The target was a cytidine deaminase from Bacillota.

Target sequence: MDREALIEAAKQAREKAYVPYSKFQVGAALLTTNGKVIQGCNVENASYGLTNCAERTALFKAISDGESTFAAMAVIGDTEEPISPCGACRQVMVELCPPDMPVILTNLKGDVTETTVKALLPGAFDKEDLAYDRTDQT

Starting nanobody (VHH), numbered sequentially along the chain: EVQLQASGGGLVQAGGSLRLSCAASRSIASLGRMGWYRQAPGKQRELVASIVSNDFTLYPDSVKGRFAISRDNAENTVYLQMNSLKPEDTAVYYCNTLDSRQRYFWGQGTQVTVSS

The two are predicted to dock like this:
Amino acid sequence: MDREALIEAAKQAREKAYVPYSKFQVGAALLTTNGKVIQGCNVENASYGLTNCAERTALFKAISDGESTFAAMAVIGDTEEPISPCGACRQVMVELCPPDMPVILTNLKGDVTETTVKALLPGAFDKEDLAYDRTDQT
Amino acid sequence: EVQLQASGGGLVQAGGSLRLSCAASRSIASLGRMGWYRQAPGKQRELVASIVSNDFTLYPDSVKGRFAISRDNAENTVYLQMNSLKPEDTAVYYCNTLDSRQRYFWGQGTQVTVSS
Repeated sequence: MDREALIEAAKQAREKAYVPYSKFQVGAALLTTNGKVIQGCNVENASYGLTNCAERTALFKAISDGESTFAAMAVIGDTEEPISPCGACRQVMVELCPPDMPVILTNLKGDVTETTVKALLPGAFDKEDLAYDRTDQT
Repeated sequence: EVQLQASGGGLVQAGGSLRLSCAASRSIASLGRMGWYRQAPGKQRELVASIVSNDFTLYPDSVKGRFAISRDNAENTVYLQMNSLKPEDTAVYYCNTLDSRQRYFWGQGTQVTVSS
């Protein structure tokens, strides 16, 4: 199993997207440290603020299923360049994923950008840097 | 906590091979995910291989087909076999693992230098 298997899982997830307004399907696949692959697709809403992206769908599903340690994510869309996650998705990745976790961004043409959570939101607060000091309690 | 010790670096001619080892202070079967990263001077640290508990592996295009990650749970060791080495592979190589809070624990680096 390799990167292409993770991309294929994201591609399969993309086909299930609920996108009546934009017609723009996005898929994501999240690899856990124990080898599970959790898929997500974007789910649109007529009210823009209620639309949920593929990346967040995968992450929220993983957390609610009790998975908390992640090793990689792939994201795919039908774009000229490898897809770029939106700012909200980047912020959720910073909250839930380790900073050096590989994020694989691709398109349907096979173009790939390999990056990390940290690189996607440069200068953002690291979760470890912002964690409350645990020595504040007895 | 886990302690990681990387070794096996050195000087090698272009086209040659090296095998890096990363010994862990506790069972790697329980760690779930092990990875190799490298950092060249003036560049950001980058992933070169990772392996999860069901042997799912991940490689960037720059090393795919040339590098192979493997693990030996009985020896608590993760290996990086590096073949067809190129000068651009010159870097300090680090192994790592994740804790339950998704923080990386890093080994000390081992220098790999590939001469042309």

All structures and binding effects described here were predicted by computation, and none should be taken as an experimental finding.

Trial 1 introduced G32L/Q102W into the starting nanobody, which served as the parent sequence until a variant outranked it. With this pair in place, predicted binding was weaker. In CDR1, G32 had only grazed target T33. In CDR3, Q102 had hydrogen-bonded to the backbone of target S68, F70 and L96 while packing on S68, T69 and P98. The variant could not be placed confidently on the target. Tryptophan probably could not reproduce the bonds of the glutamine amide, although the added bulk at 32 may also have mattered. Neither substitution was kept.

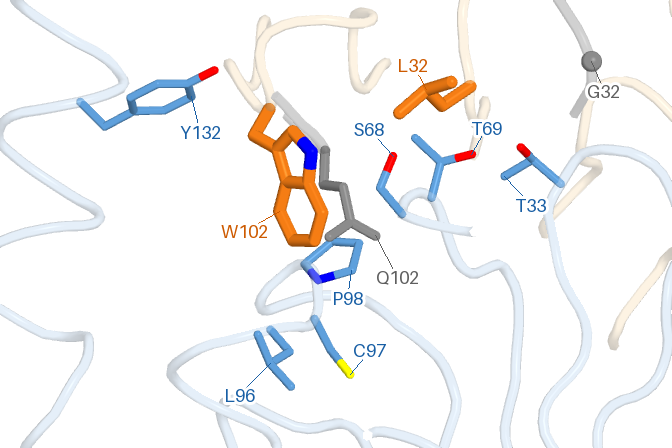
Q102W and G32L near target T33, S68, T69, L96 and P98, with old side chains in gray, new ones in orange and target residues in blue. These views use one predicted model apiece and draw its polar contacts as dashes; some don't hold up in repeat predictions, and the text doesn't count them.

Trial 2 tested R33Y in CDR1, and predicted affinity was greatly improved. Arginine had packed on target T33 alone, whereas tyrosine packed on both T33 and A71. A flat, rigid ring plausibly covered these small residues better than a flexible charged chain. The gain came even though binder S53 lost a hydrogen bond to the backbone of target N34. The variant became the parent sequence.

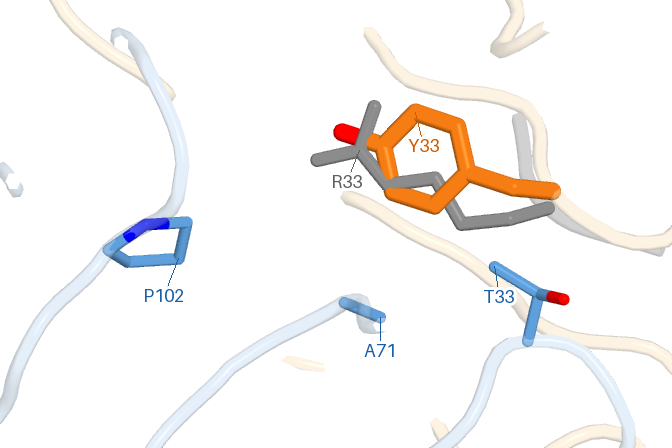
R33Y beside target T33, A71 and P102.

In trial 3, the T57K variant was predicted to bind about as well as the parent sequence. This CDR2 residue formed a backbone-to-backbone hydrogen bond with target M1 both before and after the substitution. Because the bond did not use the side chain, lysine apparently had little to add or disturb. T57 was retained.

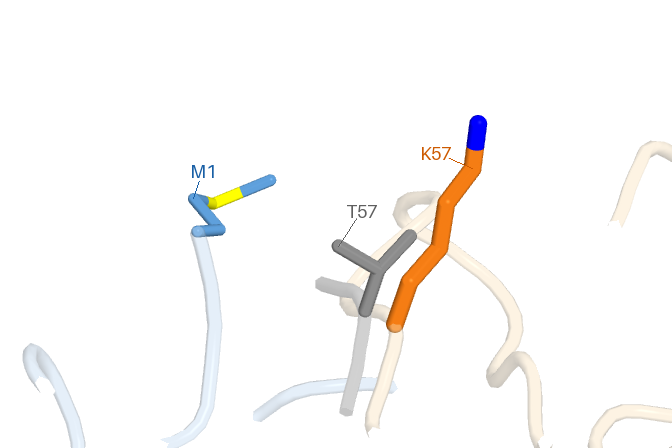
T57K next to target M1.

When Y104F was introduced into CDR3 in trial 4, modelled binding weakened. Phenylalanine still packed on target P98 and D100, but the tyrosine's hydrogen bond to the backbone of target M101 was gone. The two side chains differ only by a hydroxyl, which suggested that this group contributed beyond the packing of the ring. Y104 stayed.

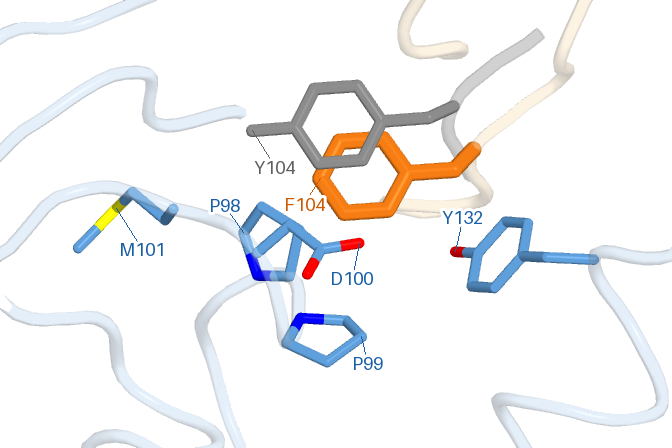
Y104F against target P98, P99, D100 and M101.

Trial 5 considered Y33T, which was predicted to worsen binding severely. The tyrosine had lain across target T33 and A71, and with threonine no reliable binding pose emerged. A short, branched side chain probably could not span the gap, whereas even the original arginine had been long enough to reach target T33. The substitution was discarded.

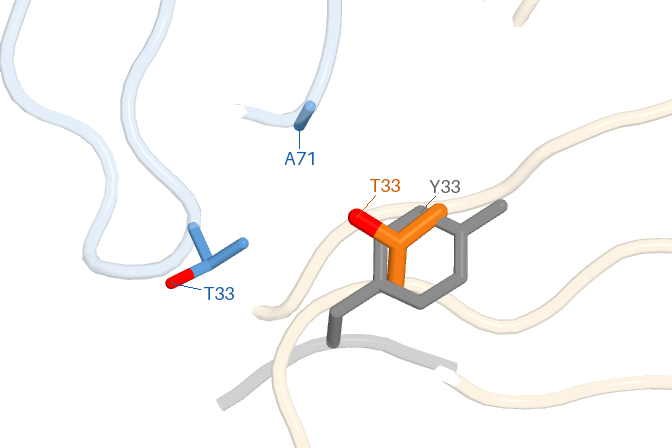
Y33T near target T33 and A71.

With L58F/R101I in place in trial 6, computed binding was weaker than for the parent sequence. In CDR2, L58 had packed on target R3 and P102, and phenylalanine kept both and also reached target I104. Position 101 in CDR3 made no lasting contact as either arginine or isoleucine. Elsewhere, binder framework residue Y37 lost its hydrogen bond to the backbone of target D100. The larger ring may have shifted the binder, but its effect could not be separated from that of R101I. Both were dropped.

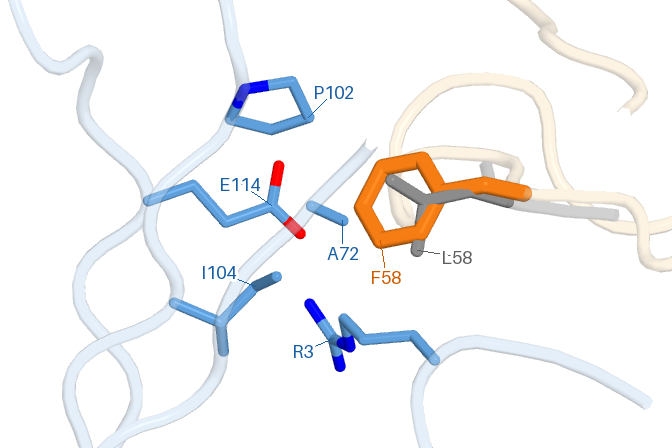
L58F among target R3, A72, P102, I104 and E114.

Trial 7 tested Y104H, and predicted affinity was compromised. Histidine still packed on target D100 but lost both the packing on P98 and the hydrogen bond to the M101 backbone. Its smaller ring, though polar, seemed unable to reach as far. Together with Y104F, this suggested that the site favored both a full-sized ring and a hydroxyl at its tip. Y104 was again retained.

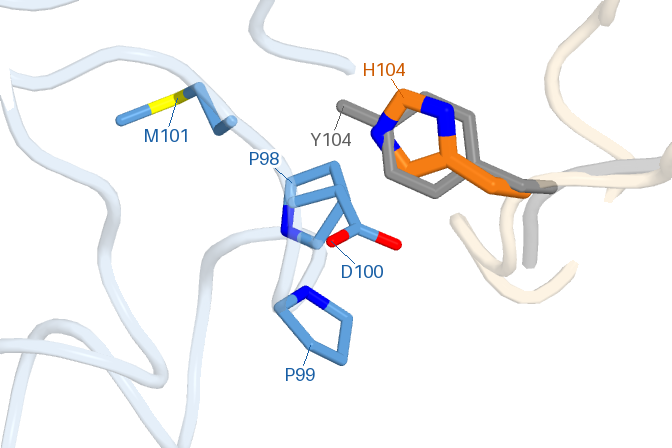
Y104H beside target P98, P99, D100 and M101.

In trial 8, the S100H variant came out as an equivalent binder in the predictions. Serine at this CDR3 position had brushed target T69, and histidine lightly touched S68 and T69. The position appeared to lie at the rim of the interface, where a larger side chain fitted without gaining a firm hold. The parent sequence was unchanged.

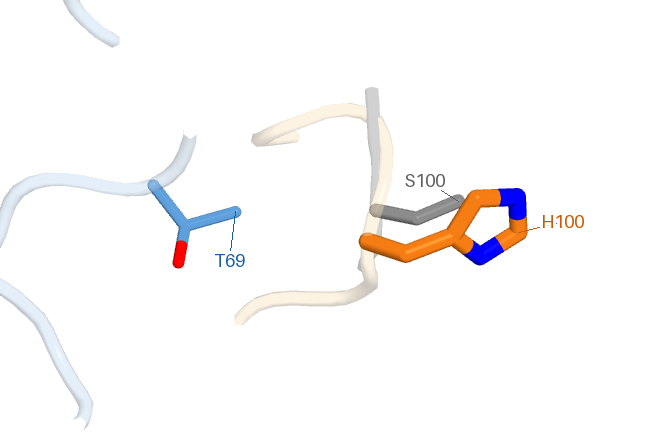
S100H near target T69.

When V52N/L58Y was introduced into CDR2 in trial 9, predicted binding fell sharply. V52 had packed on target L31, T33 and G35, and L58 on target R3 and P102. The model found no dependable pose for the variant. Asparagine would have put a polar amide against a partly nonpolar patch, and tyrosine might have crowded the site at 58. Either could have been responsible, and neither was kept.

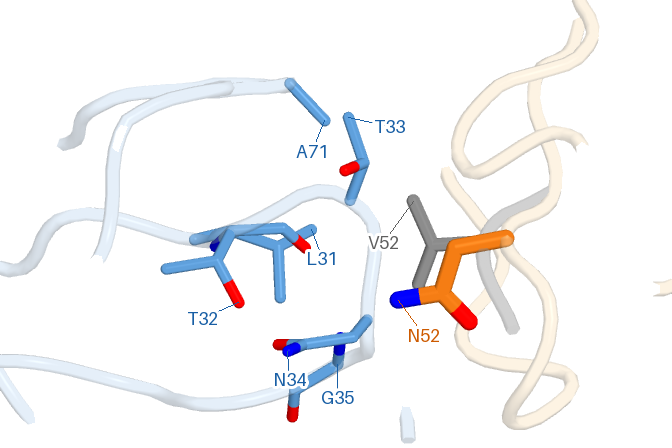
V52N, with the variant laid onto the earlier design's pose, near target L31, T33, G35 and A71.

Trial 10 considered Q102L/Y104D, which greatly worsened modelled binding. Q102 had bonded to the backbone of target S68, F70 and L96, while Y104 had packed on P98 and D100 and bonded to M101. The variant's placement was uncertain. Leucine has no side-chain group for hydrogen bonding, and aspartate both removed the ring and would have brought a negative charge near target D100. Both were plausible causes, and the pair was rejected.

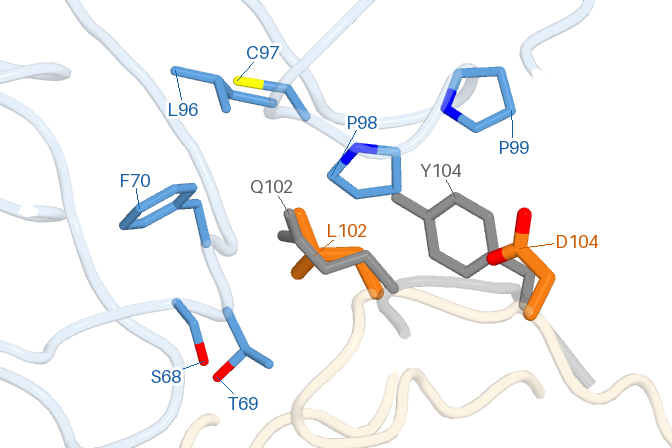
Q102L and Y104D, with the variant laid onto the earlier design's pose, near target S68, T69, F70, L96 and P98.

With T57W/L58V in place in trial 11, predicted binding was far weaker than for the parent sequence. T57 had paired its backbone with target M1, and L58 had packed on target R3 and P102, but the variant gave no trustworthy pose. Valine may have been too short to fill the site, or tryptophan too bulky beside the target's N-terminus. The tolerance of lysine at 57 did not settle which. Neither was carried forward.

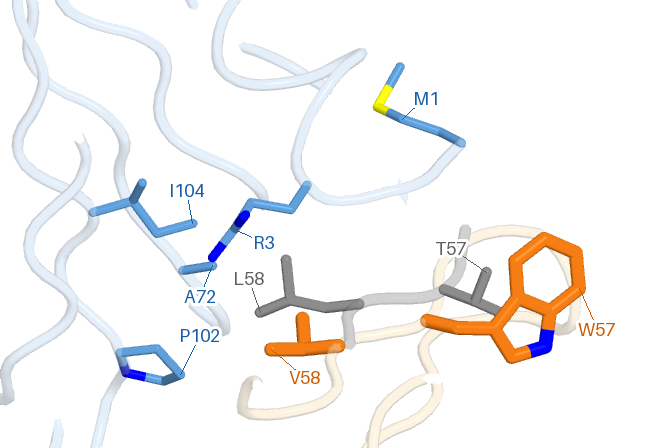
L58V and T57W near target M1, R3, A72, P102 and I104.

Trial 12 tested L58I, and predicted affinity was improved. Isoleucine kept the packing on target R3 but exchanged P102 for L31 and A72. Binder T57 also gained a backbone-to-backbone hydrogen bond with target R3. Since leucine and isoleucine are the same size, the benefit probably came from shape, with the earlier branch point directing the side chain toward a better-fitting nonpolar patch. The variant, carrying R33Y/L58I, became the parent sequence.

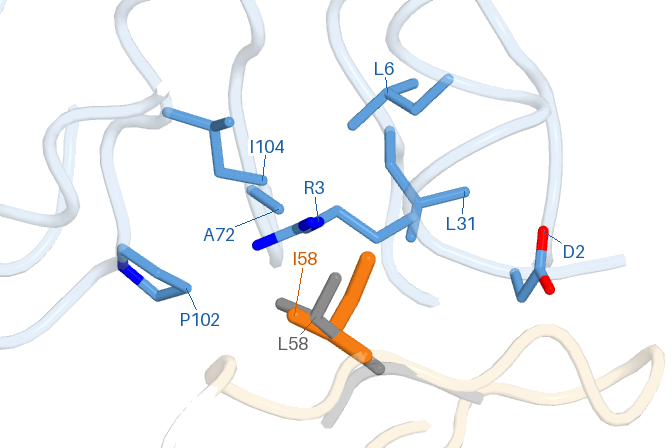
L58I among target R3, L6, L31, A72 and P102.

In trial 13, the G32S/T57H variant was predicted to be a weaker binder than the parent sequence. Serine only skimmed target T33 and N34, while histidine kept the backbone bond with target M1 but lost the one with R3. Binder Y33 stopped packing on target T33, and binder S53 traded its hydrogen bonds with T33 for one to the N34 backbone. Binder V52 gained packing on target A71, and binder D55 a backbone bond with M1. The loops seemed to have settled less favorably, though neither substitution could be singled out. Both were discarded.

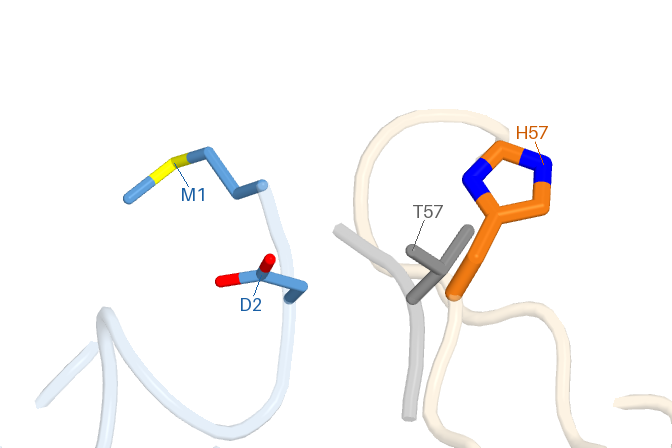
T57H next to target M1 and D2.

When S100P/Q102N was introduced into CDR3 in trial 14, modelled binding improved. Proline, like serine, made only glancing contact with target S68 and T69. Asparagine preserved the hydrogen bonds to the backbone of target S68, F70 and L96 and the packing on T69 and P98, but no longer packed on S68. The contacts therefore did not explain the gain. Proline may have stiffened the loop, or the shorter amide may have made the same bonds with less flexibility to lose. Both substitutions entered the parent sequence.

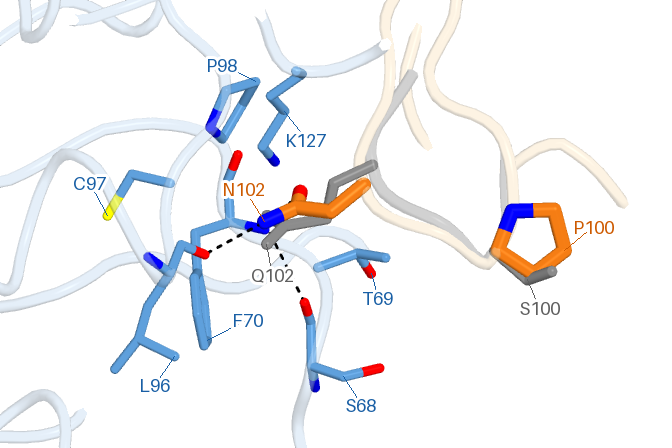
Q102N and S100P near target S68, T69, F70, L96 and P98.

Trial 15 considered F56Y in CDR2, which was predicted to worsen binding. Phenylalanine had packed on target M1, D2, L6 and L31, whereas tyrosine retained only M1. The added hydroxyl probably fitted poorly against the two leucines and displaced the ring. This contrasted with binder position 104, where a hydroxyl had a backbone partner. F56 was kept.

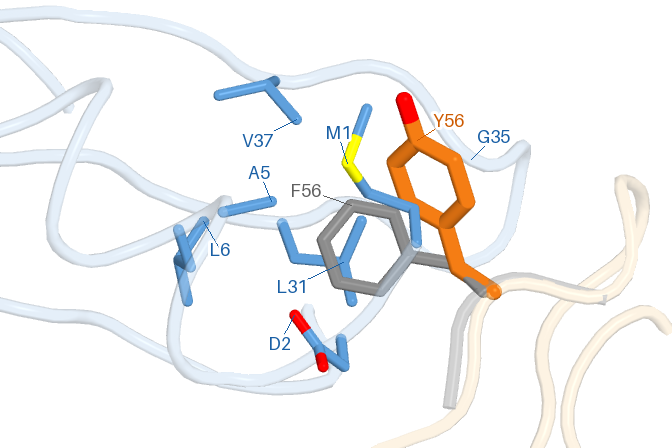
F56Y among target M1, D2, L6, L31 and V37.

With R103N in place in trial 16, predicted binding was about the same as for the parent sequence. Neither arginine nor asparagine at this CDR3 position made a persistent contact with the target, consistent with the lack of effect. R103 was retained.

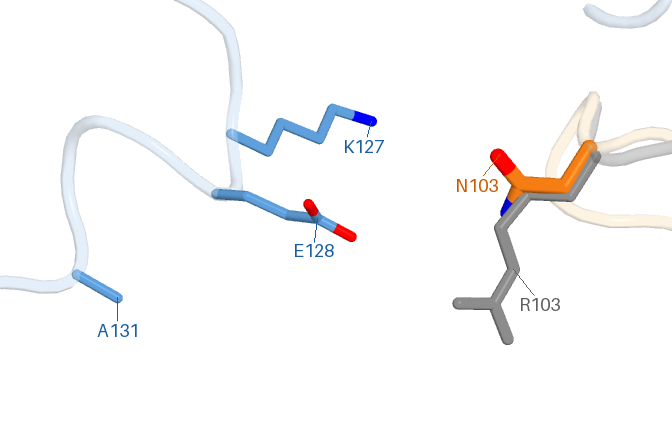
R103N with target K127, E128 and A131.

The best design overall was the variant from trial 14, which carried R33Y/L58I/S100P/Q102N. It had a confidently modelled interface and was predicted to bind far better than the starting nanobody.

Final sequence: EVQLQASGGGLVQAGGSLRLSCAASRSIASLGYMGWYRQAPGKQRELVASIVSNDFTIYPDSVKGRFAISRDNAENTVYLQMNSLKPEDTAVYYCNTLDPRNRYFWGQGTQVTVSS

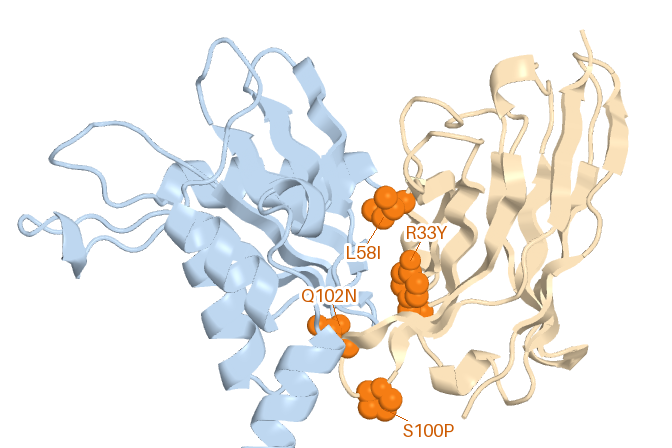
The whole final complex, with the target in pale blue, the binder in pale orange and the side chains that differ from the start as orange spheres.

The predictions favored a binder that combined close nonpolar packing with hydrogen bonds to the target's backbone. In CDR1, they favored tyrosine at 33, covering target T33 and A71, which gave the largest single gain. In CDR2, they favored phenylalanine at 56 against target L6 and L31, and isoleucine at 58 against target R3, L31 and A72. Valine at 52 packed beside them, though it was never varied alone. In CDR3, they favored an amide at 102 for the backbone of target S68, F70 and L96, best as asparagine alongside proline at 100. They also favored tyrosine at 104, with its ring on target P98 and D100 and its bond to the M101 backbone. The framework added salt bridges, untested by substitution, from binder R45, D61 and K64 to target D100, R3 and E4, respectively.

The predictions argued against a short side chain at binder position 33, a hydroxyl on the ring at 56, and loss of the hydroxyl or a smaller ring at 104. With less certainty, because these came in pairs, they disfavored replacing G32, a polar residue at 52, aromatic residues at 57, aromatic or smaller residues at 58, and nonpolar residues at 102. Lysine at 57, histidine at 100 and asparagine at 103 were tolerated but offered no predicted gain.